# Editing a minibinder against an ABM domain-containing protein

Target, an ABM domain-containing protein from Alphaproteobacteria: MIIVMGKLRIDAAAIEAALPAARKVVAATQQEEGCLQYDYSRDISDPEVFHITERWTSREALGAHLKTPHVAEWIGVLSGMTMKERHIKLYDTDEGEDL

Starting minibinder, 94 residues: NSPISKAKKPENEKMAFFANIFRNFADDAIEEYKRIGRELGGKDPRIKKAAELLVSALGELKESEDKERDEQLAREIIALQVLVVKLEKELANQ

Co-folded model of the target and the binder:
Amino acid sequence: MIIVMGKLRIDAAAIEAALPAARKVVAATQQEEGCLQYDYSRDISDPEVFHITERWTSREALGAHLKTPHVAEWIGVLSGMTMKERHIKLYDTDEGEDL
Amino acid sequence: NSPISKAKKPENEKMAFFANIFRNFADDAIEEYKRIGRELGGKDPRIKKAAELLVSALGELKESEDKERDEQLAREIIALQVLVVKLEKELANQ
Repeated sequence: MIIVMGKLRIDAAAIEAALPAARKVVAATQQEEGCLQYDYSRDISDPEVFHITERWTSREALGAHLKTPHVAEWIGVLSGMTMKERHIKLYDTDEGEDL
Repeated sequence: NSPISKAKKPENEKMAFFANIFRNFADDAIEEYKRIGRELGGKDPRIKKAAELLVSALGELKESEDKERDEQLAREIIALQVLVVKLEKELANQ
């Protein structure tokens, strides 16, 4: 199983302007085969930060996601924004244990 | 550790970020745009041309060792990908 953990820092006004496009890529990605979770979350303590949480059944499923039209469209939107900070990591792991 | 105040540094780092993503998945992307060119290129010459340019730009990015060229290729790839998405939608509405 693949976990992707991301953090982006972008001007708060730019985040607000991008919300319709963000909701669209999230909705489309959640319909992909092998997508277990795909969430964008605003940081409650910092209006310029949003977090990315993804879970995929396989690295192959993540590779297929990255070549979809909806990701290409979203990258187009992101490329027009000023990104002050970018942090994203991929983890190959098991399903974890319930706490 | 140089302090840098140039307005373009975040933009260059952003394009390098996208270039790295495109490089890491270039083989998958090249396969996809070759398929799009074969399947839709006969229906719209603009799709055929954009797909050919994407295959070429992604291929060059795989071999590139020049940061400025990488950033330029990333800008080109983004613009062409967005164009292909637009043209595919237009074709689907016919």

The binder met the site with helices 1 and 3. On helix 1, Phe17, Phe18, Phe22 and Phe25 covered a largely hydrophobic surface that included target Leu66, Ile75, Leu78, Met83 and Ile88. Binder Glu13 formed a salt bridge with target Arg86, while binder Lys14 hydrogen-bonded to the target backbone. Helix 3 lay along the target helix bearing Pro69 to Ser79.

All structures and binding outcomes here were computed, and none was measured experimentally. Each mutant was built on and compared with the template, the best design up to that point.

## 1. F17L/D28P

F17L/D28P was predicted to bind far worse and could not be placed reliably. Binder Phe17 had rested against target Arg86 and Ile88, whereas binder Asp28 only grazed the site. Losing the ring or putting proline in a helix could have been responsible.

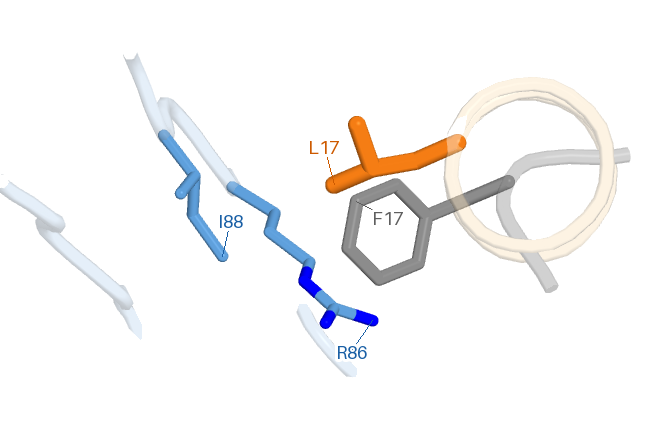
F17L beside target Arg86 and Ile88, with the old side chain gray, the new one orange and target residues blue. Only one of the repeated predictions is pictured each time, with dashes for its possible hydrogen bonds; the description keeps to bonds found in a majority of the models.

## 2. A19V/V82L

A19V/V82L greatly underperformed in silico, leaving the binding mode uncertain. Binder Ala19 had lacked a stable contact, and Val82 had only brushed target Ala72 and Gly76, so the contacts did not explain the loss.

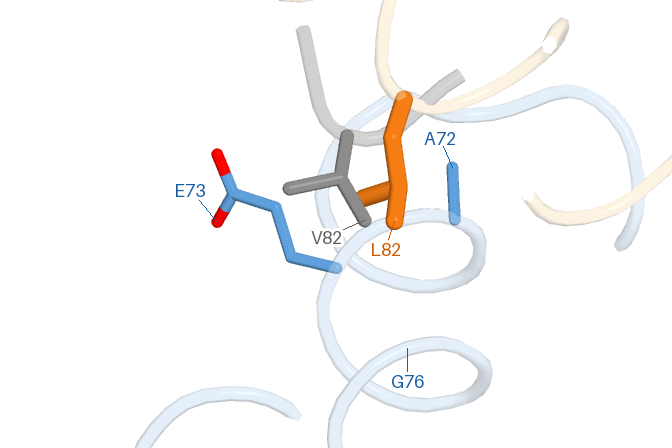
V82L near target Ala72, Glu73 and Gly76.

## 3. P10E

P10E was predicted to bind far better and became the template. The proline had skimmed target Met83, and the glutamate was similarly loose against target Thr82 and Met83. With so little change in contact, the benefit may have come from a backbone better suited to helix 1.

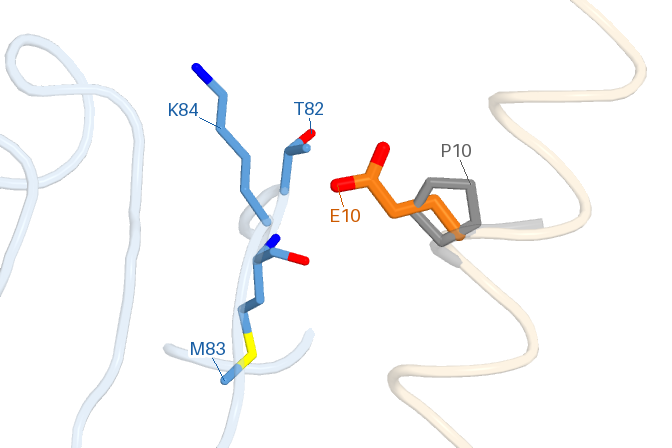
P10E near target Thr82, Met83 and Lys84.

## 4. E13D/F25I

E13D/F25I underperformed by a wide margin in silico. The shorter aspartate lost the salt bridge to target Arg86. Binder Phe25 had spanned target Arg59, Leu62, Gly63 and Leu66, of which isoleucine reached only Leu66. Either loss could have mattered.

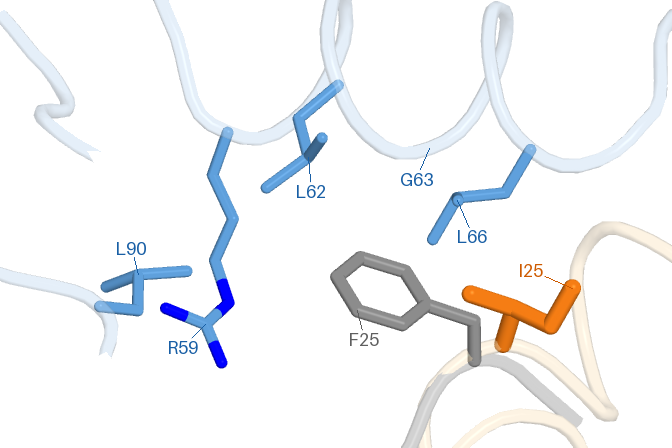
F25I with target Arg59, Leu62, Gly63 and Leu66.

## 5. F25G/K89N

With F25G/K89N, predicted binding was much worse. Glycine vacated the patch that binder Phe25 had covered, and neutral asparagine gave up the salt bridge to target Glu73. Neither new residue held a lasting contact.

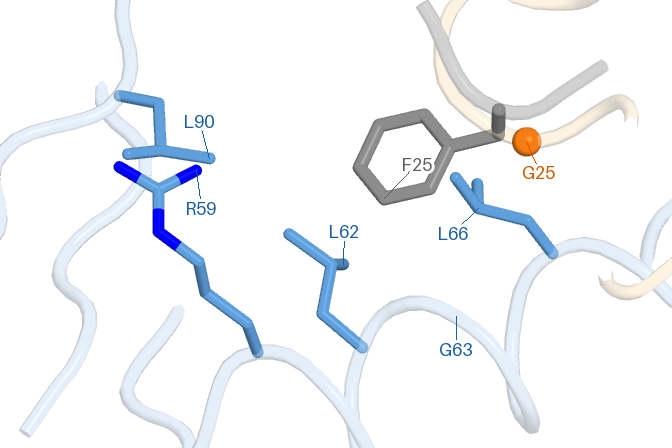
F25G with target Arg59, Leu62, Gly63 and Leu66.

## 6. K14N

K14N was predicted to bind far worse. Lysine had hydrogen-bonded to the backbone of target Ser79 and Met81 and lain against Ser79 and Met83. Asparagine kept the methionine contacts but lost Ser79, suggesting that lysine's reach mattered. A new hydrogen bond to target Arg86 and added contacts from binder Glu10 and Met15 did not compensate.

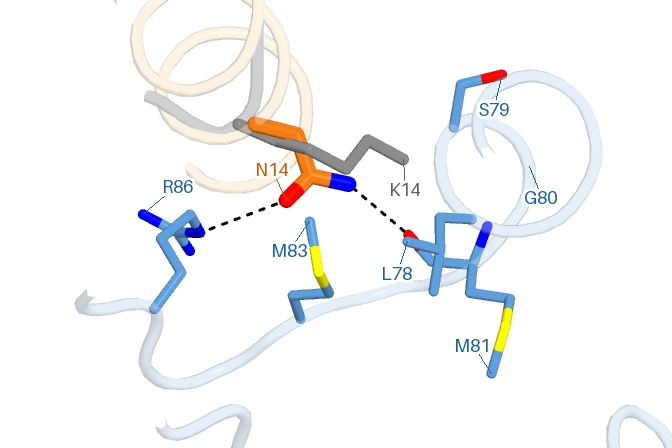
K14N among target Ser79, Met81, Met83 and Arg86.

## 7. F17I/Q81M

F17I/Q81M heavily underperformed in silico and gave no dependable complex. Binder Phe17 had covered target Met83, Arg86 and Ile88, while binder Gln81 hardly reached target Ala72. The missing ring was thus the likelier cause, though it was not isolated.

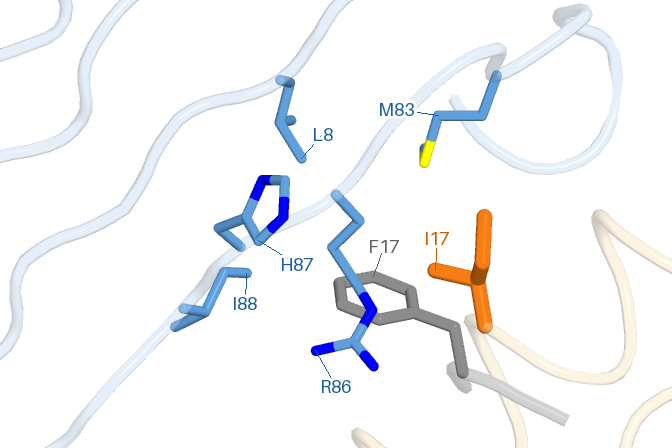
F17I beside target Met83, Arg86 and Ile88.

## 8. F17L/F25Y

F17L/F25Y was predicted to bind much worse, with no trustworthy placement. Leucine lacks the flat face that had met target Arg86 and Ile88, and tyrosine would bring a hydroxyl toward target Leu62 and Leu66. Either might have been costly.

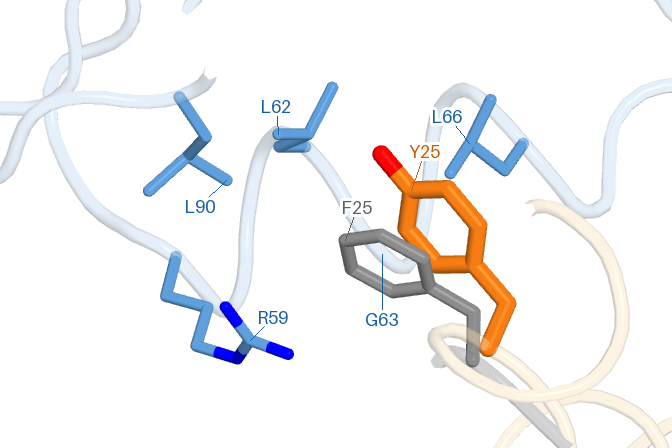
F25Y laid onto the earlier design's pose, with target Arg59, Leu62, Leu66 and Leu90.

## 9. V85I

V85I underperformed in silico. Isoleucine kept valine's contacts with target Pro69 and Glu73 and added Ala72, while binder Asp28 gained contact with target Gly63. The extra contacts left the decline unexplained, although the larger side chain may have crowded the target helix.

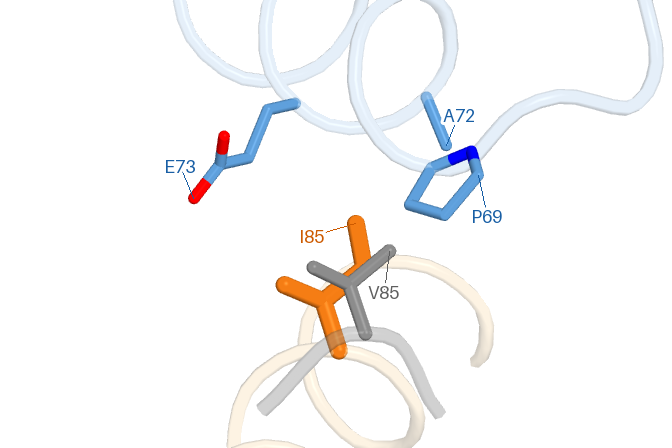
V85I against target Pro69, Ala72 and Glu73.

## 10. K14F/I78W

Predicted binding was far worse for K14F/I78W. Phenylalanine could not make lysine's hydrogen bonds to the target backbone. Tryptophan traded target Ile75 and Ser79 for Ala72 and Gly76, hydrogen-bonding to the Ala72 backbone. Binder Glu13 also lost its salt bridge and Phe18 lost target Ser79 and Met83, as though the added bulk had displaced helix 1.

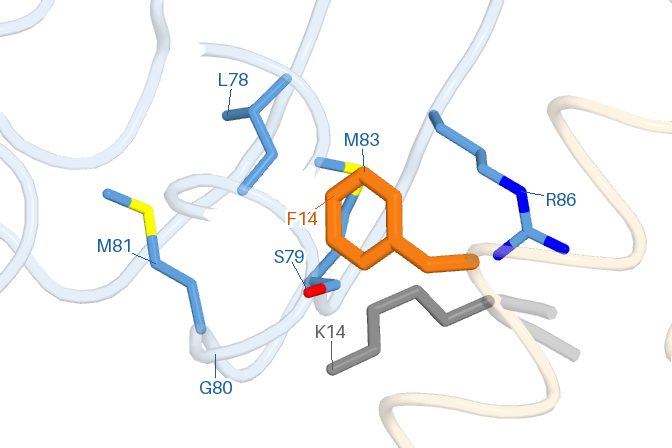
K14F among target Leu78, Ser79, Met81 and Met83.

## 11. F17K/E88A

F17K/E88A was predicted to bind far worse, and its position on the target was unresolved. Binder Glu88 had merely grazed target Pro69. The lysine seemed more suspect, since it replaced a ring with a positive charge near target Arg86.

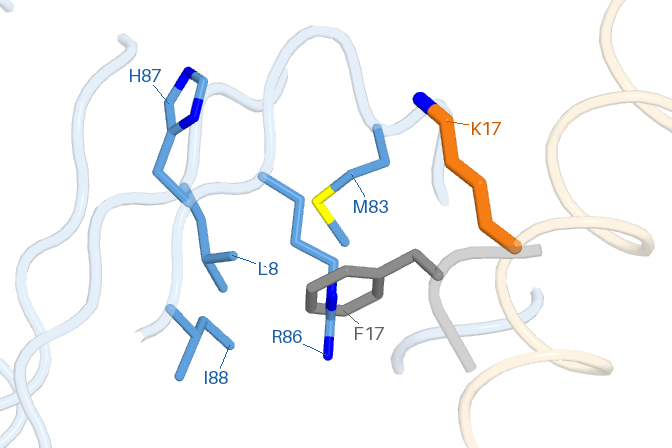
F17K beside target Met83, Arg86 and Ile88.

## 12. A29Y/E88R

A29Y/E88R greatly outperformed the template in silico, and both edits were carried forward. Alanine had scarcely reached target Lys67, whereas tyrosine lay across target Leu66 and Lys67 and hydrogen-bonded to the Leu66 backbone. Binder Arg88, like the glutamate, only brushed target Pro69. The contacts pointed to the tyrosine, but the charge reversal may also have helped.

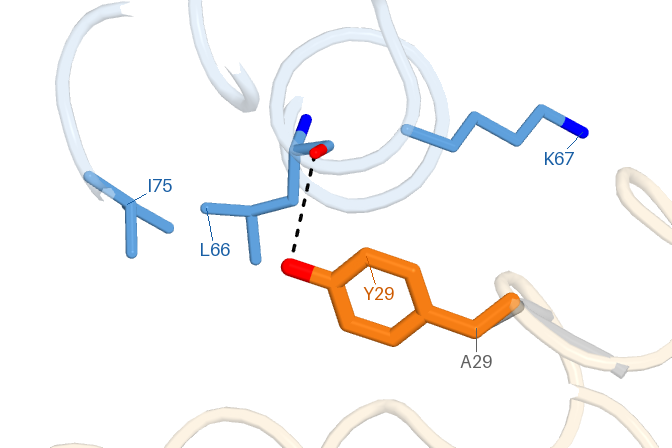
A29Y with target Leu66, Lys67 and Ile75.

## 13. F18S/F25D

F18S/F25D was predicted to bind much worse and yielded no reliable complex. Binder Phe18 had nestled among target Ile75, Leu78, Ser79 and Met83, and the patch under binder Phe25 now extended to target Leu90. Small polar replacements probably suited these greasy surfaces poorly.

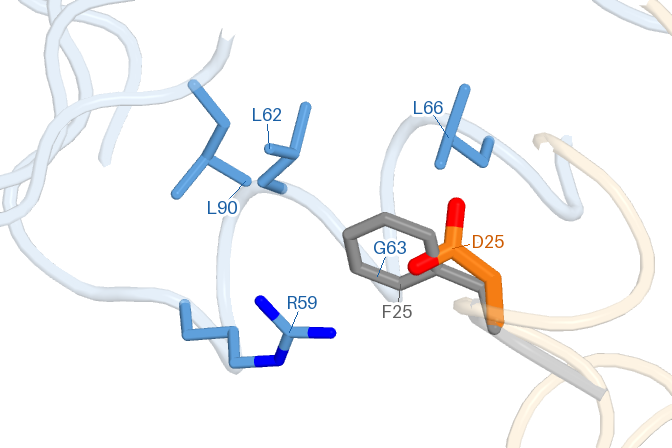
F25D laid onto the earlier design's pose, with target Arg59, Leu62, Leu66 and Leu90.

## 14. I21G/E32Q

I21G/E32Q underperformed in silico. Glutamine stayed against target Lys67 and added a hydrogen bond to its backbone, and binder Asp28 also reached that lysine. Glycine, however, lost isoleucine's contact with target Leu66 and tends to loosen helices, which may have outweighed those gains.

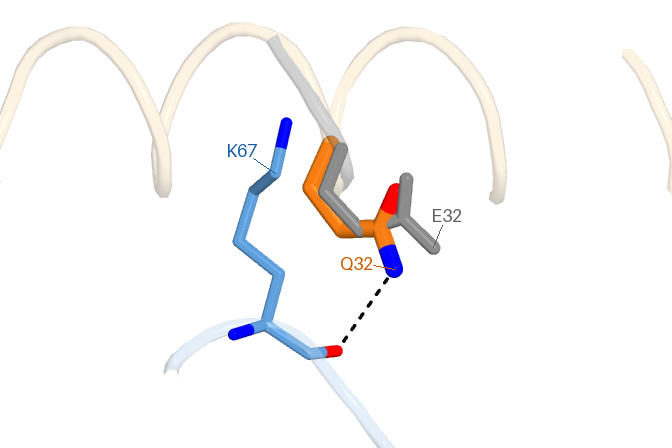
E32Q beside target Lys67.

## 15. F17S/I78R

For F17S/I78R, binding was predicted to be far worse. Serine hydrogen-bonded to target Arg86 but abandoned Ile88, and arginine only skimmed target Ile75 and Ser79, where isoleucine had sat closely. Elsewhere, binder Glu13 lost its salt bridge and Lys14 let go of target Ser79.

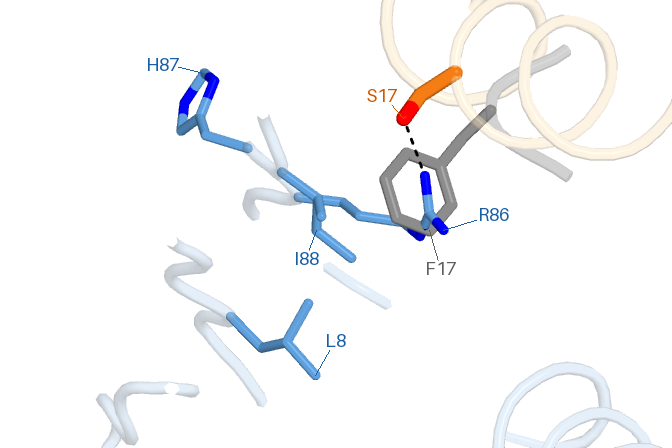
F17S beside target Arg86, His87 and Ile88.

## 16. K14F/D28R

K14F/D28R sharply underperformed in silico. Phenylalanine found contacts from target Leu78 to Met83 but forfeited lysine's hydrogen bonds. Arginine remained against target Gly63 while bringing a like charge close to target Arg59. Binder Phe18 also lost target Met83, and binder Asn24 lost its backbone hydrogen bond to target Arg59.

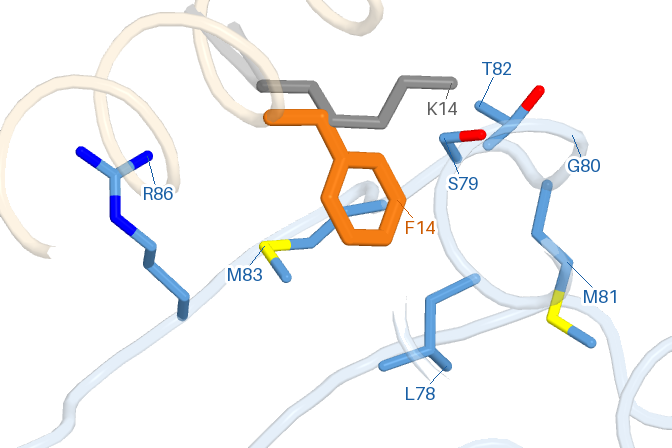
K14F among target Leu78, Met81, Thr82 and Met83.

## 17. K14W

K14W was predicted to bind worse. Tryptophan contacted target Ile10, Leu78 and Met83 and hydrogen-bonded to the backbone of Leu78 and Met81, but gave up Ser79. Binder Phe18 and Phe22 lost target Met83 and Ile75, respectively, so the large ring may have settled in at its neighbors' expense.

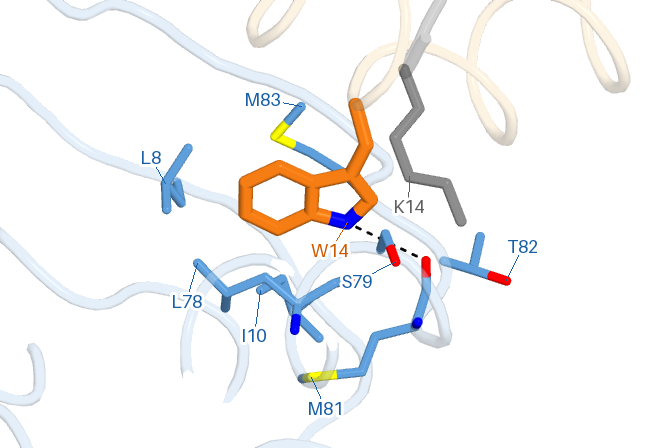
K14W among target Ile10, Leu78, Met81 and Met83.

## 18. D28P

D28P performed about the same in silico and was not kept. Proline rested against target Gly63 as aspartate had. This tolerance suggested that F17L drove the loss in mutant 1, although the template had since changed.

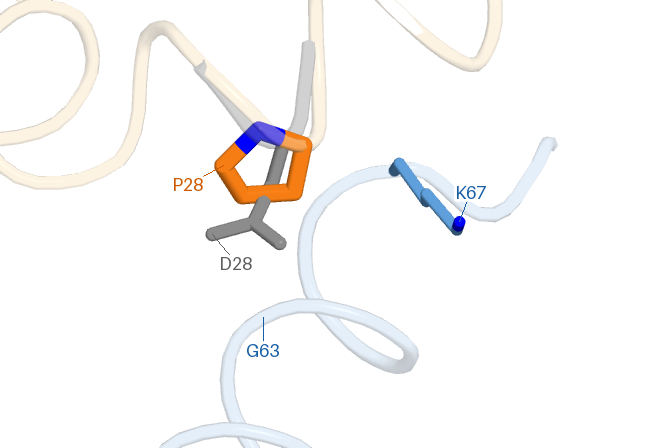
D28P near target Gly63 and Lys67.

## 19. F17E/F18R

F17E/F18R was predicted to bind far worse. The new glutamate left target Ile88 and formed a salt bridge with target Arg86, while binder Glu13 lost its own. The new arginine kept only target Ile75 from the old pocket and approached the like charge of Arg86. Binder Lys14 and Phe22 lost packing too, so charges appeared to be poor substitutes for these rings.

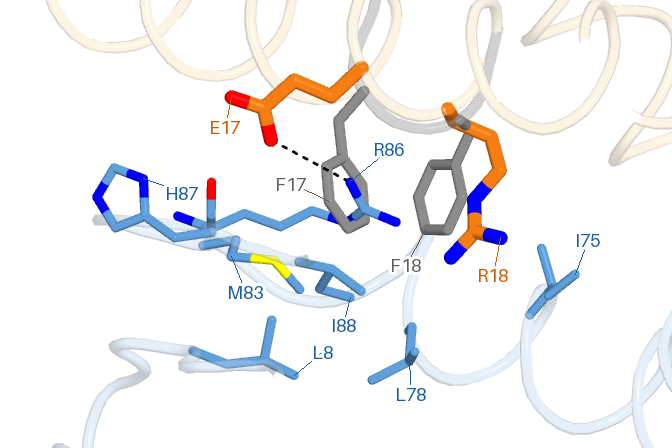
F17E/F18R with target Ile75, Met83, Arg86 and Ile88.

## What this target wants from a binder

The best design was mutant 12, carrying P10E/A29Y/E88R. It was predicted to bind far better than the start, with a confidently modelled interface.

Final sequence: NSPISKAKKEENEKMAFFANIFRNFADDYIEEYKRIGRELGGKDPRIKKAAELLVSALGELKESEDKERDEQLAREIIALQVLVVKLRKELANQ

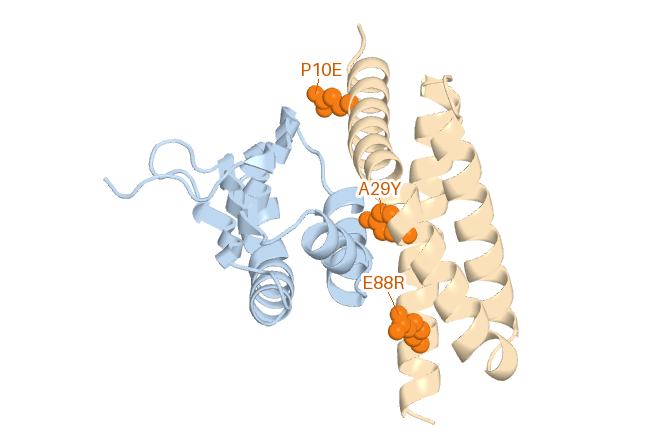
The final complex, with the target pale blue, the binder pale orange and the P10E/A29Y/E88R side chains as orange spheres.

The predictions favored an aromatic face on binder helix 1: Phe17 against target Arg86 and Ile88, Phe18 among target Ile75, Leu78 and Met83, and Phe25 over target Leu62 and Leu66. Every mutant that replaced one of these rings fared far worse, although each carried two edits. Binder Ile21, Phe22 and Tyr29 extended this face, the tyrosine having arrived together with Arg88.

At one end of the face, the predictions favored binder Lys14, which reached the backbone of target Ser79 and Met81, and binder Glu13, long enough to pair with target Arg86. Glutamate was preferred to proline at binder position 10 despite little contact. On helix 3, the favored design kept the moderately sized hydrophobes Ile78 and Val85, with Lys89 opposite target Glu73.

The predictions argued against shrinking or charging the central phenylalanines, replacing binder Lys14, and adding bulk at binder position 85 or, less certainly, 78. New contacts alone were a poor guide, especially when neighboring residues lost theirs.